# Nanobody substitutions at the surface of a YtkA-like domain

Target, a YtkA-like domain-containing protein from a viral metagenome: MANSYLKGQTIKIEGRFSENGTAVDPAIVYVRTLNPANVAVDHAYGALPNDVTKVAAGHYRYDLLLDVSGTWTYRVEGAGTHVTAMEGVVTAHAPAWALW

Starting nanobody (VHH), numbered sequentially: QVQLQESGGGLVQAGDSLRLSCTTSGSTISNYSMGWFRQAPGEEREFGASIRLDGGTLYADSVKGRFTISRDNAKNTVYLQMNSLKAEDTAVYYCAAIARNFFLIRGEADYWGQGTQVTVSS

A model of the two together, with the target as the first chain:
Amino acid sequence: MANSYLKGQTIKIEGRFSENGTAVDPAIVYVRTLNPANVAVDHAYGALPNDVTKVAAGHYRYDLLLDVSGTWTYRVEGAGTHVTAMEGVVTAHAPAWALW
Amino acid sequence: QVQLQESGGGLVQAGDSLRLSCTTSGSTISNYSMGWFRQAPGEEREFGASIRLDGGTLYADSVKGRFTISRDNAKNTVYLQMNSLKAEDTAVYYCAAIARNFFLIRGEADYWGQGTQVTVSS
């Protein structure tokens, strides 16, 4: 995943879970985001609202709108029998035209 | 300091319904995400349901469709409506709170209640 984007872009945050080369589904899959204003939110597969998509066995996606300029961090996590996590950092830049 | 007090537990028969309440003192629940966990004797505490401070909900698969979590911010109370109870639902039920817009999944809560016993007989 690229590390630099424009404010207003949507990026795809993906999680893939496997055991011994075989796709597995954790009991709970969730994505936590921290925006540049230090606002943290999570999103879980099967929650209400349901904004995490199961693409295939062991493969989940969350579409994150980068609506604030600055540094975003995120964490994709599985809980239960397949406890794993990954983290990422992306930067959203103000559009050049907004500087005019 | 926030304190949580559960109530509404008791002995019921399989198939019955029961509503648990969790009332906060020391702060308003509008600033907290809330969750219900349960622990059967000899077992680890497990996630049941959670409601975020913005109203989003998440349930464990074992209770989905039977239990409903809700909140009444004006009464500083979160509820767990438990329908179609089974013997396997027998446990001490704990209310928990965190000052984040997160589902309480792993028990990383700031505050915990003392628990209320629910016993479901066949």

The site lay mainly on target strands, including I28, Y30, R32, the A40–A44 stretch and E77. The nanobody approached it through CDR2, CDR3 and framework residues F47 and K64. All structures and outcomes were computed from predicted interfaces, and none was measured.

## Step 1: L58G/R106Q

The predicted affinity conferred by L58G/R106Q trailed that of the starting design by a wide margin. In CDR2, L58 had packed against target A44 and A47. In CDR3, R106 had hydrogen-bonded to target Y30 and G78 and formed a salt bridge with E77. The variant could not be placed reliably, plausibly because glycine removed the packing surface and glutamine the charge.

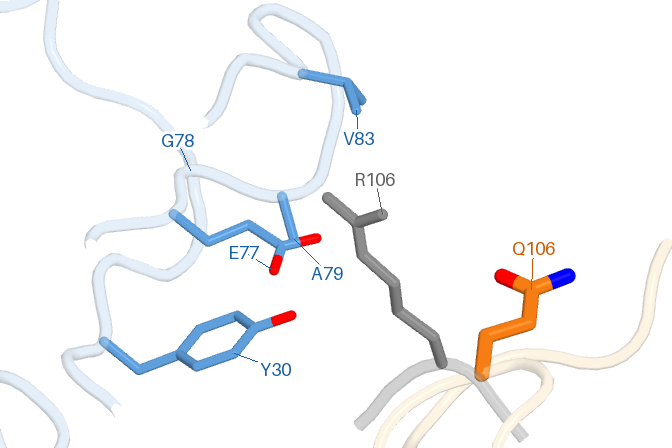
R106Q overlaid on the earlier pose near target Y30 and E77, with the old side chain gray, the new one orange and target residues blue. Only one of the repeated predictions is pictured each time, with dashes for its possible hydrogen bonds; the description keeps to bonds found in a majority of the models.

## Step 2: R52L/N101P

R52L/N101P pushed predicted binding sharply downward. Both original residues had engaged the backbone of target D42, and R52 of CDR2 had also paired with its carboxylate. Leucine offers no polar side chain, and proline in CDR3 lacks a backbone NH, so either could have disrupted this anchor. No dependable complex emerged.

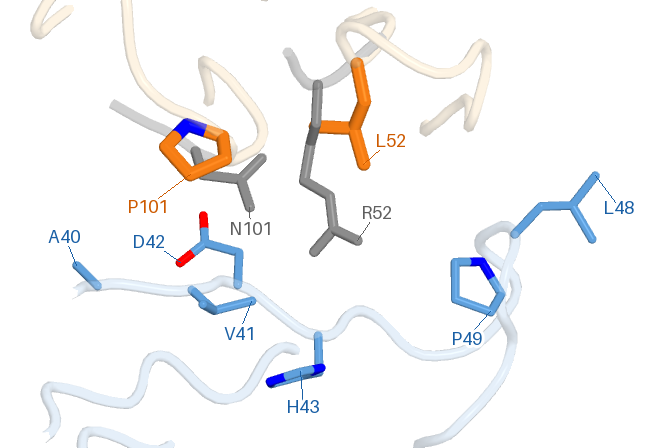
R52L/N101P beside target V41, D42 and H43.

## Step 3: N101L/F102P

For N101L/F102P, modelled target affinity was far lower than for the current lead, still the starting design. F102 had rested on target R32 and A40–D42, next to the backbone pairing of binder N101. The binding mode became uncertain. Proline may have distorted CDR3, although its effect was inseparable from that of leucine.

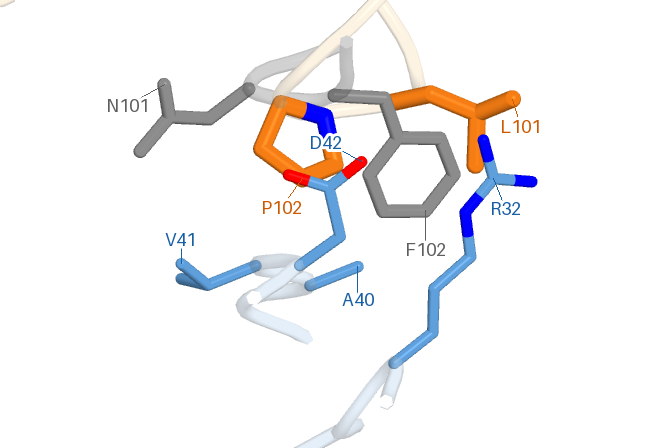
N101L/F102P overlaid on the earlier pose near target R32, A40, V41 and D42.

## Step 4: G56V/R100L

Against the current lead, G56V/R100L was predicted to lose on binding. Valine in CDR2 only grazed the target near L48, much as glycine had, and L100 in CDR3 gave up arginine's faint contact with target A40. Farther away, binder K64 lost its hydrogen bond to target G46, and binder E108 its salt bridge to target R32. The local contacts did not explain these losses.

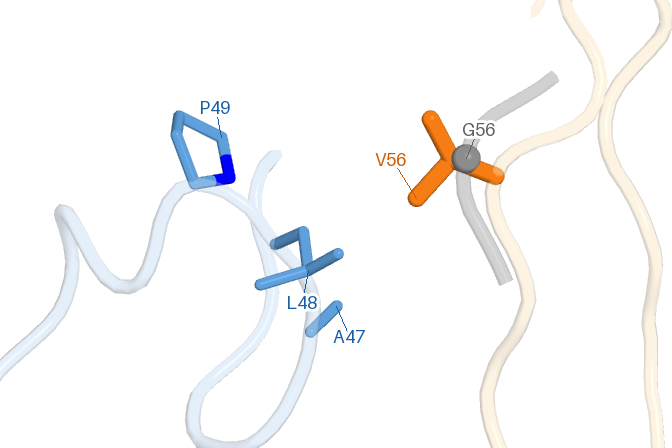
G56V beside target A47, L48 and P49.

## Step 5: G56N/N101R

The computed outcome of G56N/N101R for target engagement was a loss. N56 gained packing against target L48, but R101 merely brushed V39, A40 and D42, without the former backbone pairing. Binder T57 also lost its backbone bond to target L48, while binder L58 and K64 lost contacts with A47 and G46, respectively. The added packing apparently could not compensate.

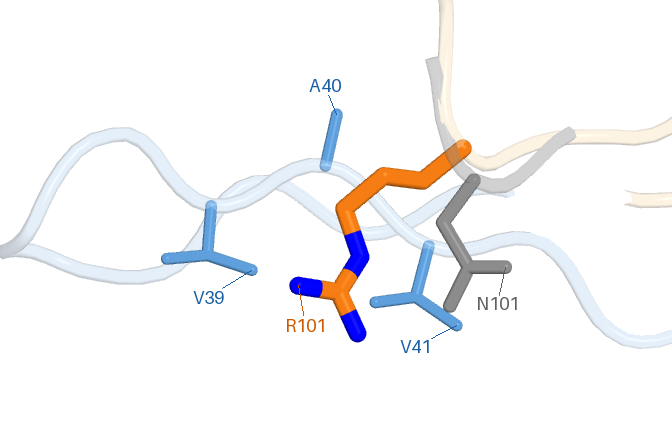
N101R beside target V39, A40 and V41.

## Step 6: R52N/F102S

Variant R52N/F102S behaved in the model as a compromised binder. The shorter N52 no longer held the target, and S102 traded broad aromatic packing for a hydrogen bond to target D42. Binder R100 gained a salt bridge to D42 but came near the like-charged target R32. Binder N101 gained packing, whereas F47, K64 and F103 lost contacts. The new polar interactions seemed a poor exchange.

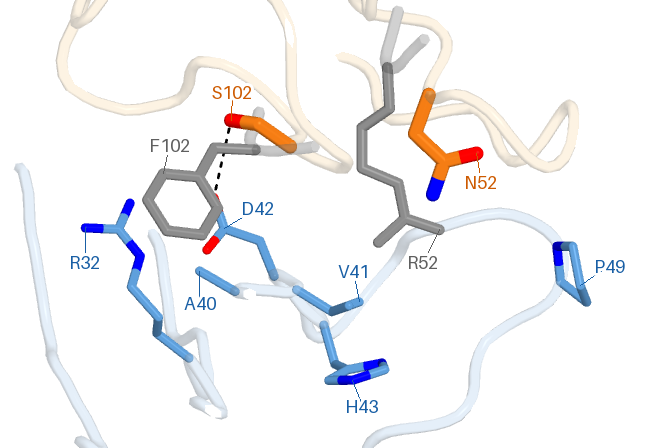
R52N/F102S near target R32, V41, D42 and H43.

## Step 7: L58F/I105F

The predicted affinity conferred by L58F/I105F exceeded that of the current lead. F58 kept leucine's contacts with target A44 and A47 and extended to I28 and G46. In CDR3, F105 retained target I28 and Y30 and added A44. The rings plausibly covered this largely nonpolar patch more fully, although neither was tested alone.

Binder R100 gained a hydrogen bond to the target N38 backbone, and binder N101 took over from F102 in packing on V41. Despite losing the packing of binder F47 and the salt bridge of binder R52, this variant became the current lead.

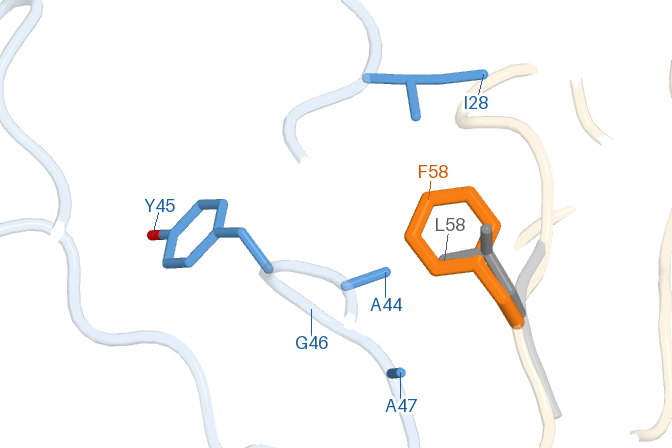
L58F beside target I28, A44, G46 and A47.

## Step 8: T57S/F103L

T57S/F103L drove predicted binding far below that of the current lead. S57 preserved the backbone bond to target L48. L103 still engaged target D42 but no longer reached A44 or A47, suggesting that the phenyl ring was needed to span them. Binder F105 also lost target A44, and binder R100 its bond to N38.

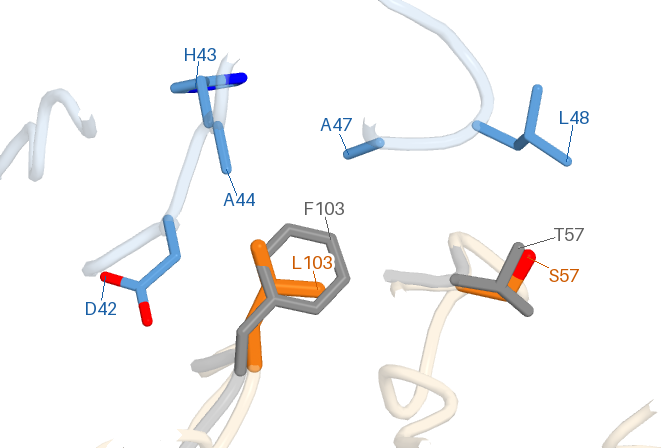
T57S/F103L beside target D42, A44, A47 and L48.

## Step 9: R52T/G56S

Modelled affinity was much lower for R52T/G56S than for the current lead, and no convincing placement was found. Threonine was probably too short to reproduce arginine's hydrogen bond to the target D42 backbone. G56 had only skimmed target L48 and P49, so its contacts revealed little about the effect of serine.

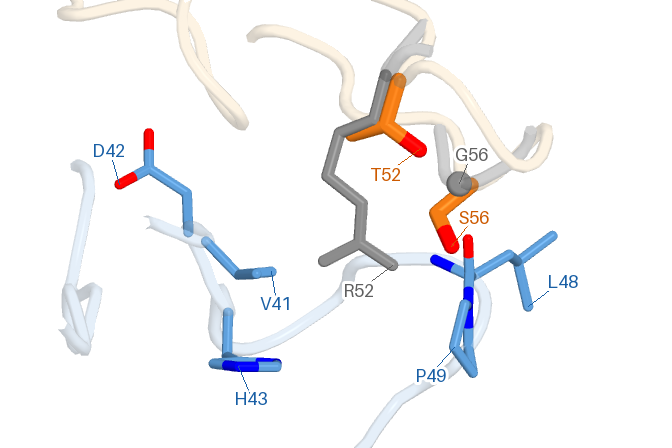
R52T/G56S overlaid on the earlier pose near target D42, L48 and P49.

## Step 10: F102M/R106P

Against the current lead, F102M/R106P was predicted to lose heavily, with no reliable bound arrangement. Methionine remained hydrophobic where F102 had packed on target R32, A40 and D42. Proline, however, removed the charge that paired with target E77 and constrained the loop, making it the likelier, though unproven, cause.

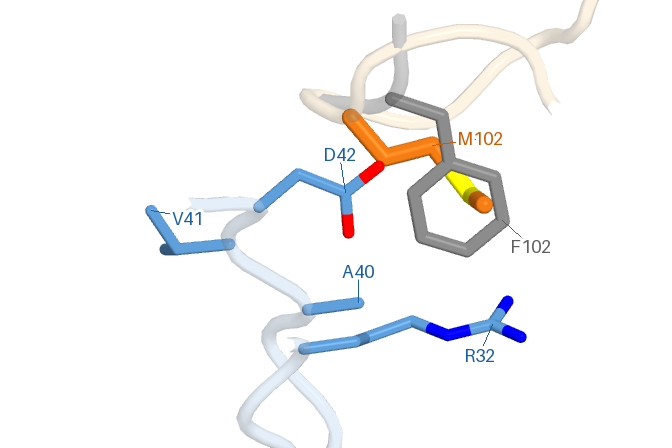
F102M beside target R32, A40, V41 and D42.

## Step 11: F102I/F103H

The computed outcome of F102I/F103H was a large loss, and the complex was poorly defined. The two phenylalanines had together covered target R32, A40, D42, A44 and A47. Isoleucine branches close to the backbone and may have fitted awkwardly, while the more polar histidine may have suited the target alanines poorly.

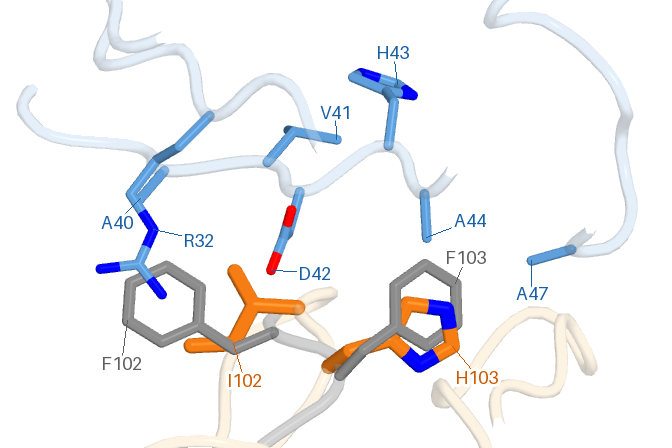
F102I/F103H near target R32, D42, A44 and A47.

## Step 12: L104Y/F105Y

Variant L104Y/F105Y behaved in the model as a severely compromised binder, with no trustworthy placement. L104 in CDR3 had made only glancing contact with target D42, whereas F105 had packed on I28, Y30 and A44. Added bulk at binder position 104, or a hydroxyl against the nonpolar patch at 105, could have been responsible.

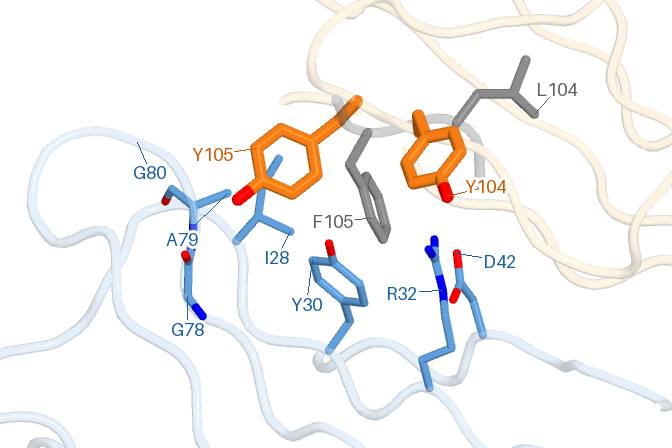
L104Y/F105Y overlaid on the earlier pose near target I28, Y30, R32 and D42.

## Step 13: F105W/E108L

The predicted affinity conferred by F105W/E108L fell well short of that of the current lead. W105 kept target I28 and Y30 but exchanged A44 for A79. L108 in CDR3 lost the salt bridge to target R32 and made no lasting contact, while binder R100 lost its bond to N38. Both the missing charge and the larger ring may have contributed.

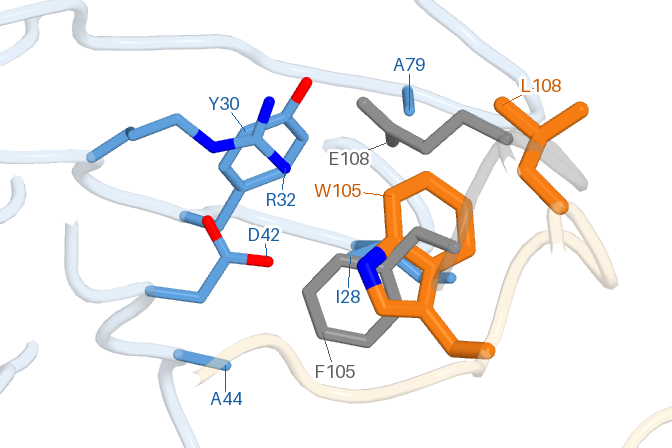
F105W/E108L near target I28, Y30, R32, A44 and A79.

## Step 14: T57N/L104Y

T57N/L104Y pushed predicted binding steeply downward, leaving the binding mode unresolved. T57 had bonded to target L48 through its backbone, which asparagine could in principle also do, and L104 had scarcely met target D42. These contacts did not explain the result. L104Y had also appeared in step 12, casting suspicion on tyrosine without isolating it.

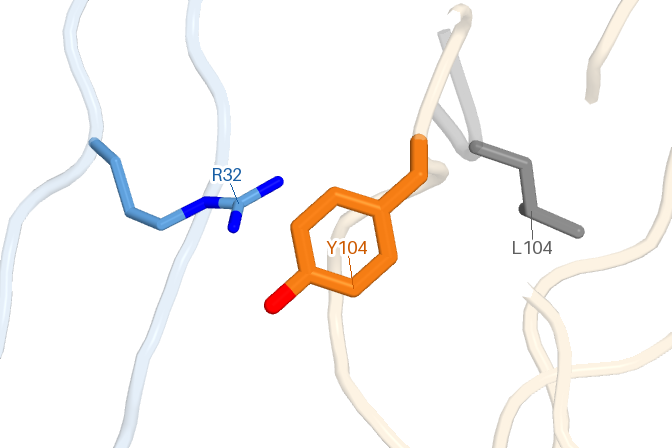
L104Y overlaid on the earlier pose near target R32.

## Step 15: F58I/F103W

For F58I/F103W, modelled affinity was far lower than for the current lead, and the variant had no credible placement. Both phenylalanines had packed on target A44 and A47, with F58 also reaching I28 and G46. Isoleucine may have covered too little of this shared surface, and tryptophan may have crowded it.

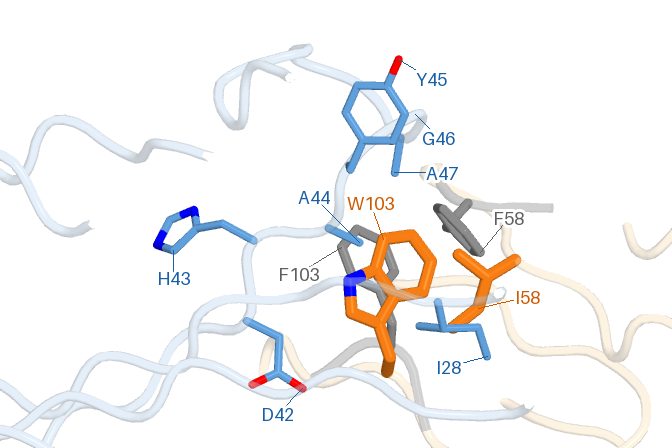
F58I/F103W near target I28, D42, A44 and A47.

## Step 16: F102L/F105I

Against the current lead, F102L/F105I was predicted to win on binding. L102 kept target R32, A40 and D42 and recovered V41. I105, the starting residue, retained target I28 and Y30 but gave up A44. Binder R100 added a hydrogen bond to target N38, and binder F103 added packing on H43. The smaller side chains may have let CDR3 settle more closely, although their contributions were not separated. Both were carried forward.

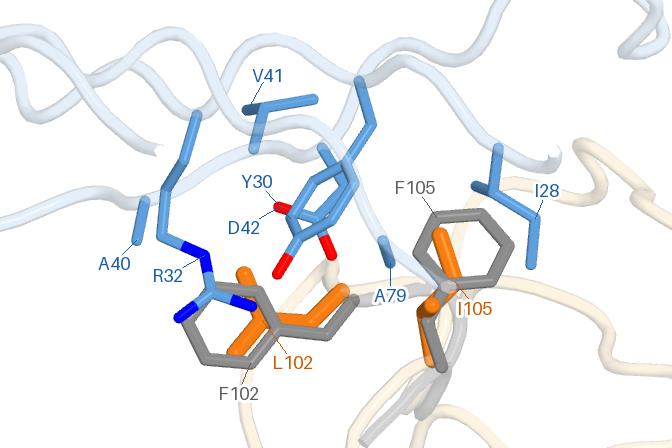
F102L/F105I near target I28, Y30, R32, V41 and D42.

## Final design and target preferences

The best design came from step 16 and differed from the start only by L58F/F102L. Its modelled interface was confident, and its predicted binding was far better than that of the start.

Final sequence: QVQLQESGGGLVQAGDSLRLSCTTSGSTISNYSMGWFRQAPGEEREFGASIRLDGGTFYADSVKGRFTISRDNAKNTVYLQMNSLKAEDTAVYYCAAIARNLFLIRGEADYWGQGTQVTVSS

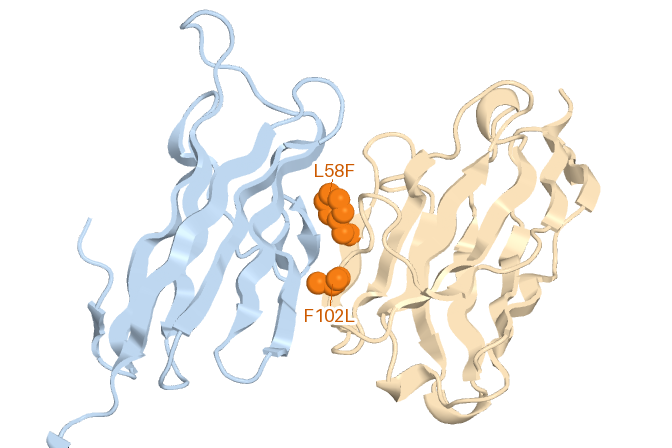
The final complex, with the target pale blue, the binder pale orange and the L58F/F102L side chains as orange spheres.

Because substitutions were paired, preferences at single positions remained inferences. The predictions favored closely fitted hydrophobic side chains on the binder: phenylalanine at 58 and 103 over target A44 and A47, leucine at 102 against target R32 and A40–D42, and isoleucine at 105 against target I28 and Y30.

They also favored keeping the surrounding polar contacts. Binder R52, N101 and F103 hydrogen-bonded to target D42, binder T57 paired with the target L48 backbone, and binder R100 engaged target N38. Positive R106 and negative E108 on the binder complemented target E77 and R32, respectively.

The predictions disfavored variants that shortened binder R52, replaced F103, removed either salt bridge or put proline into CDR3. Those with a side chain at binder position 56, tyrosine at 104, or tyrosine or tryptophan at 105 also fared poorly.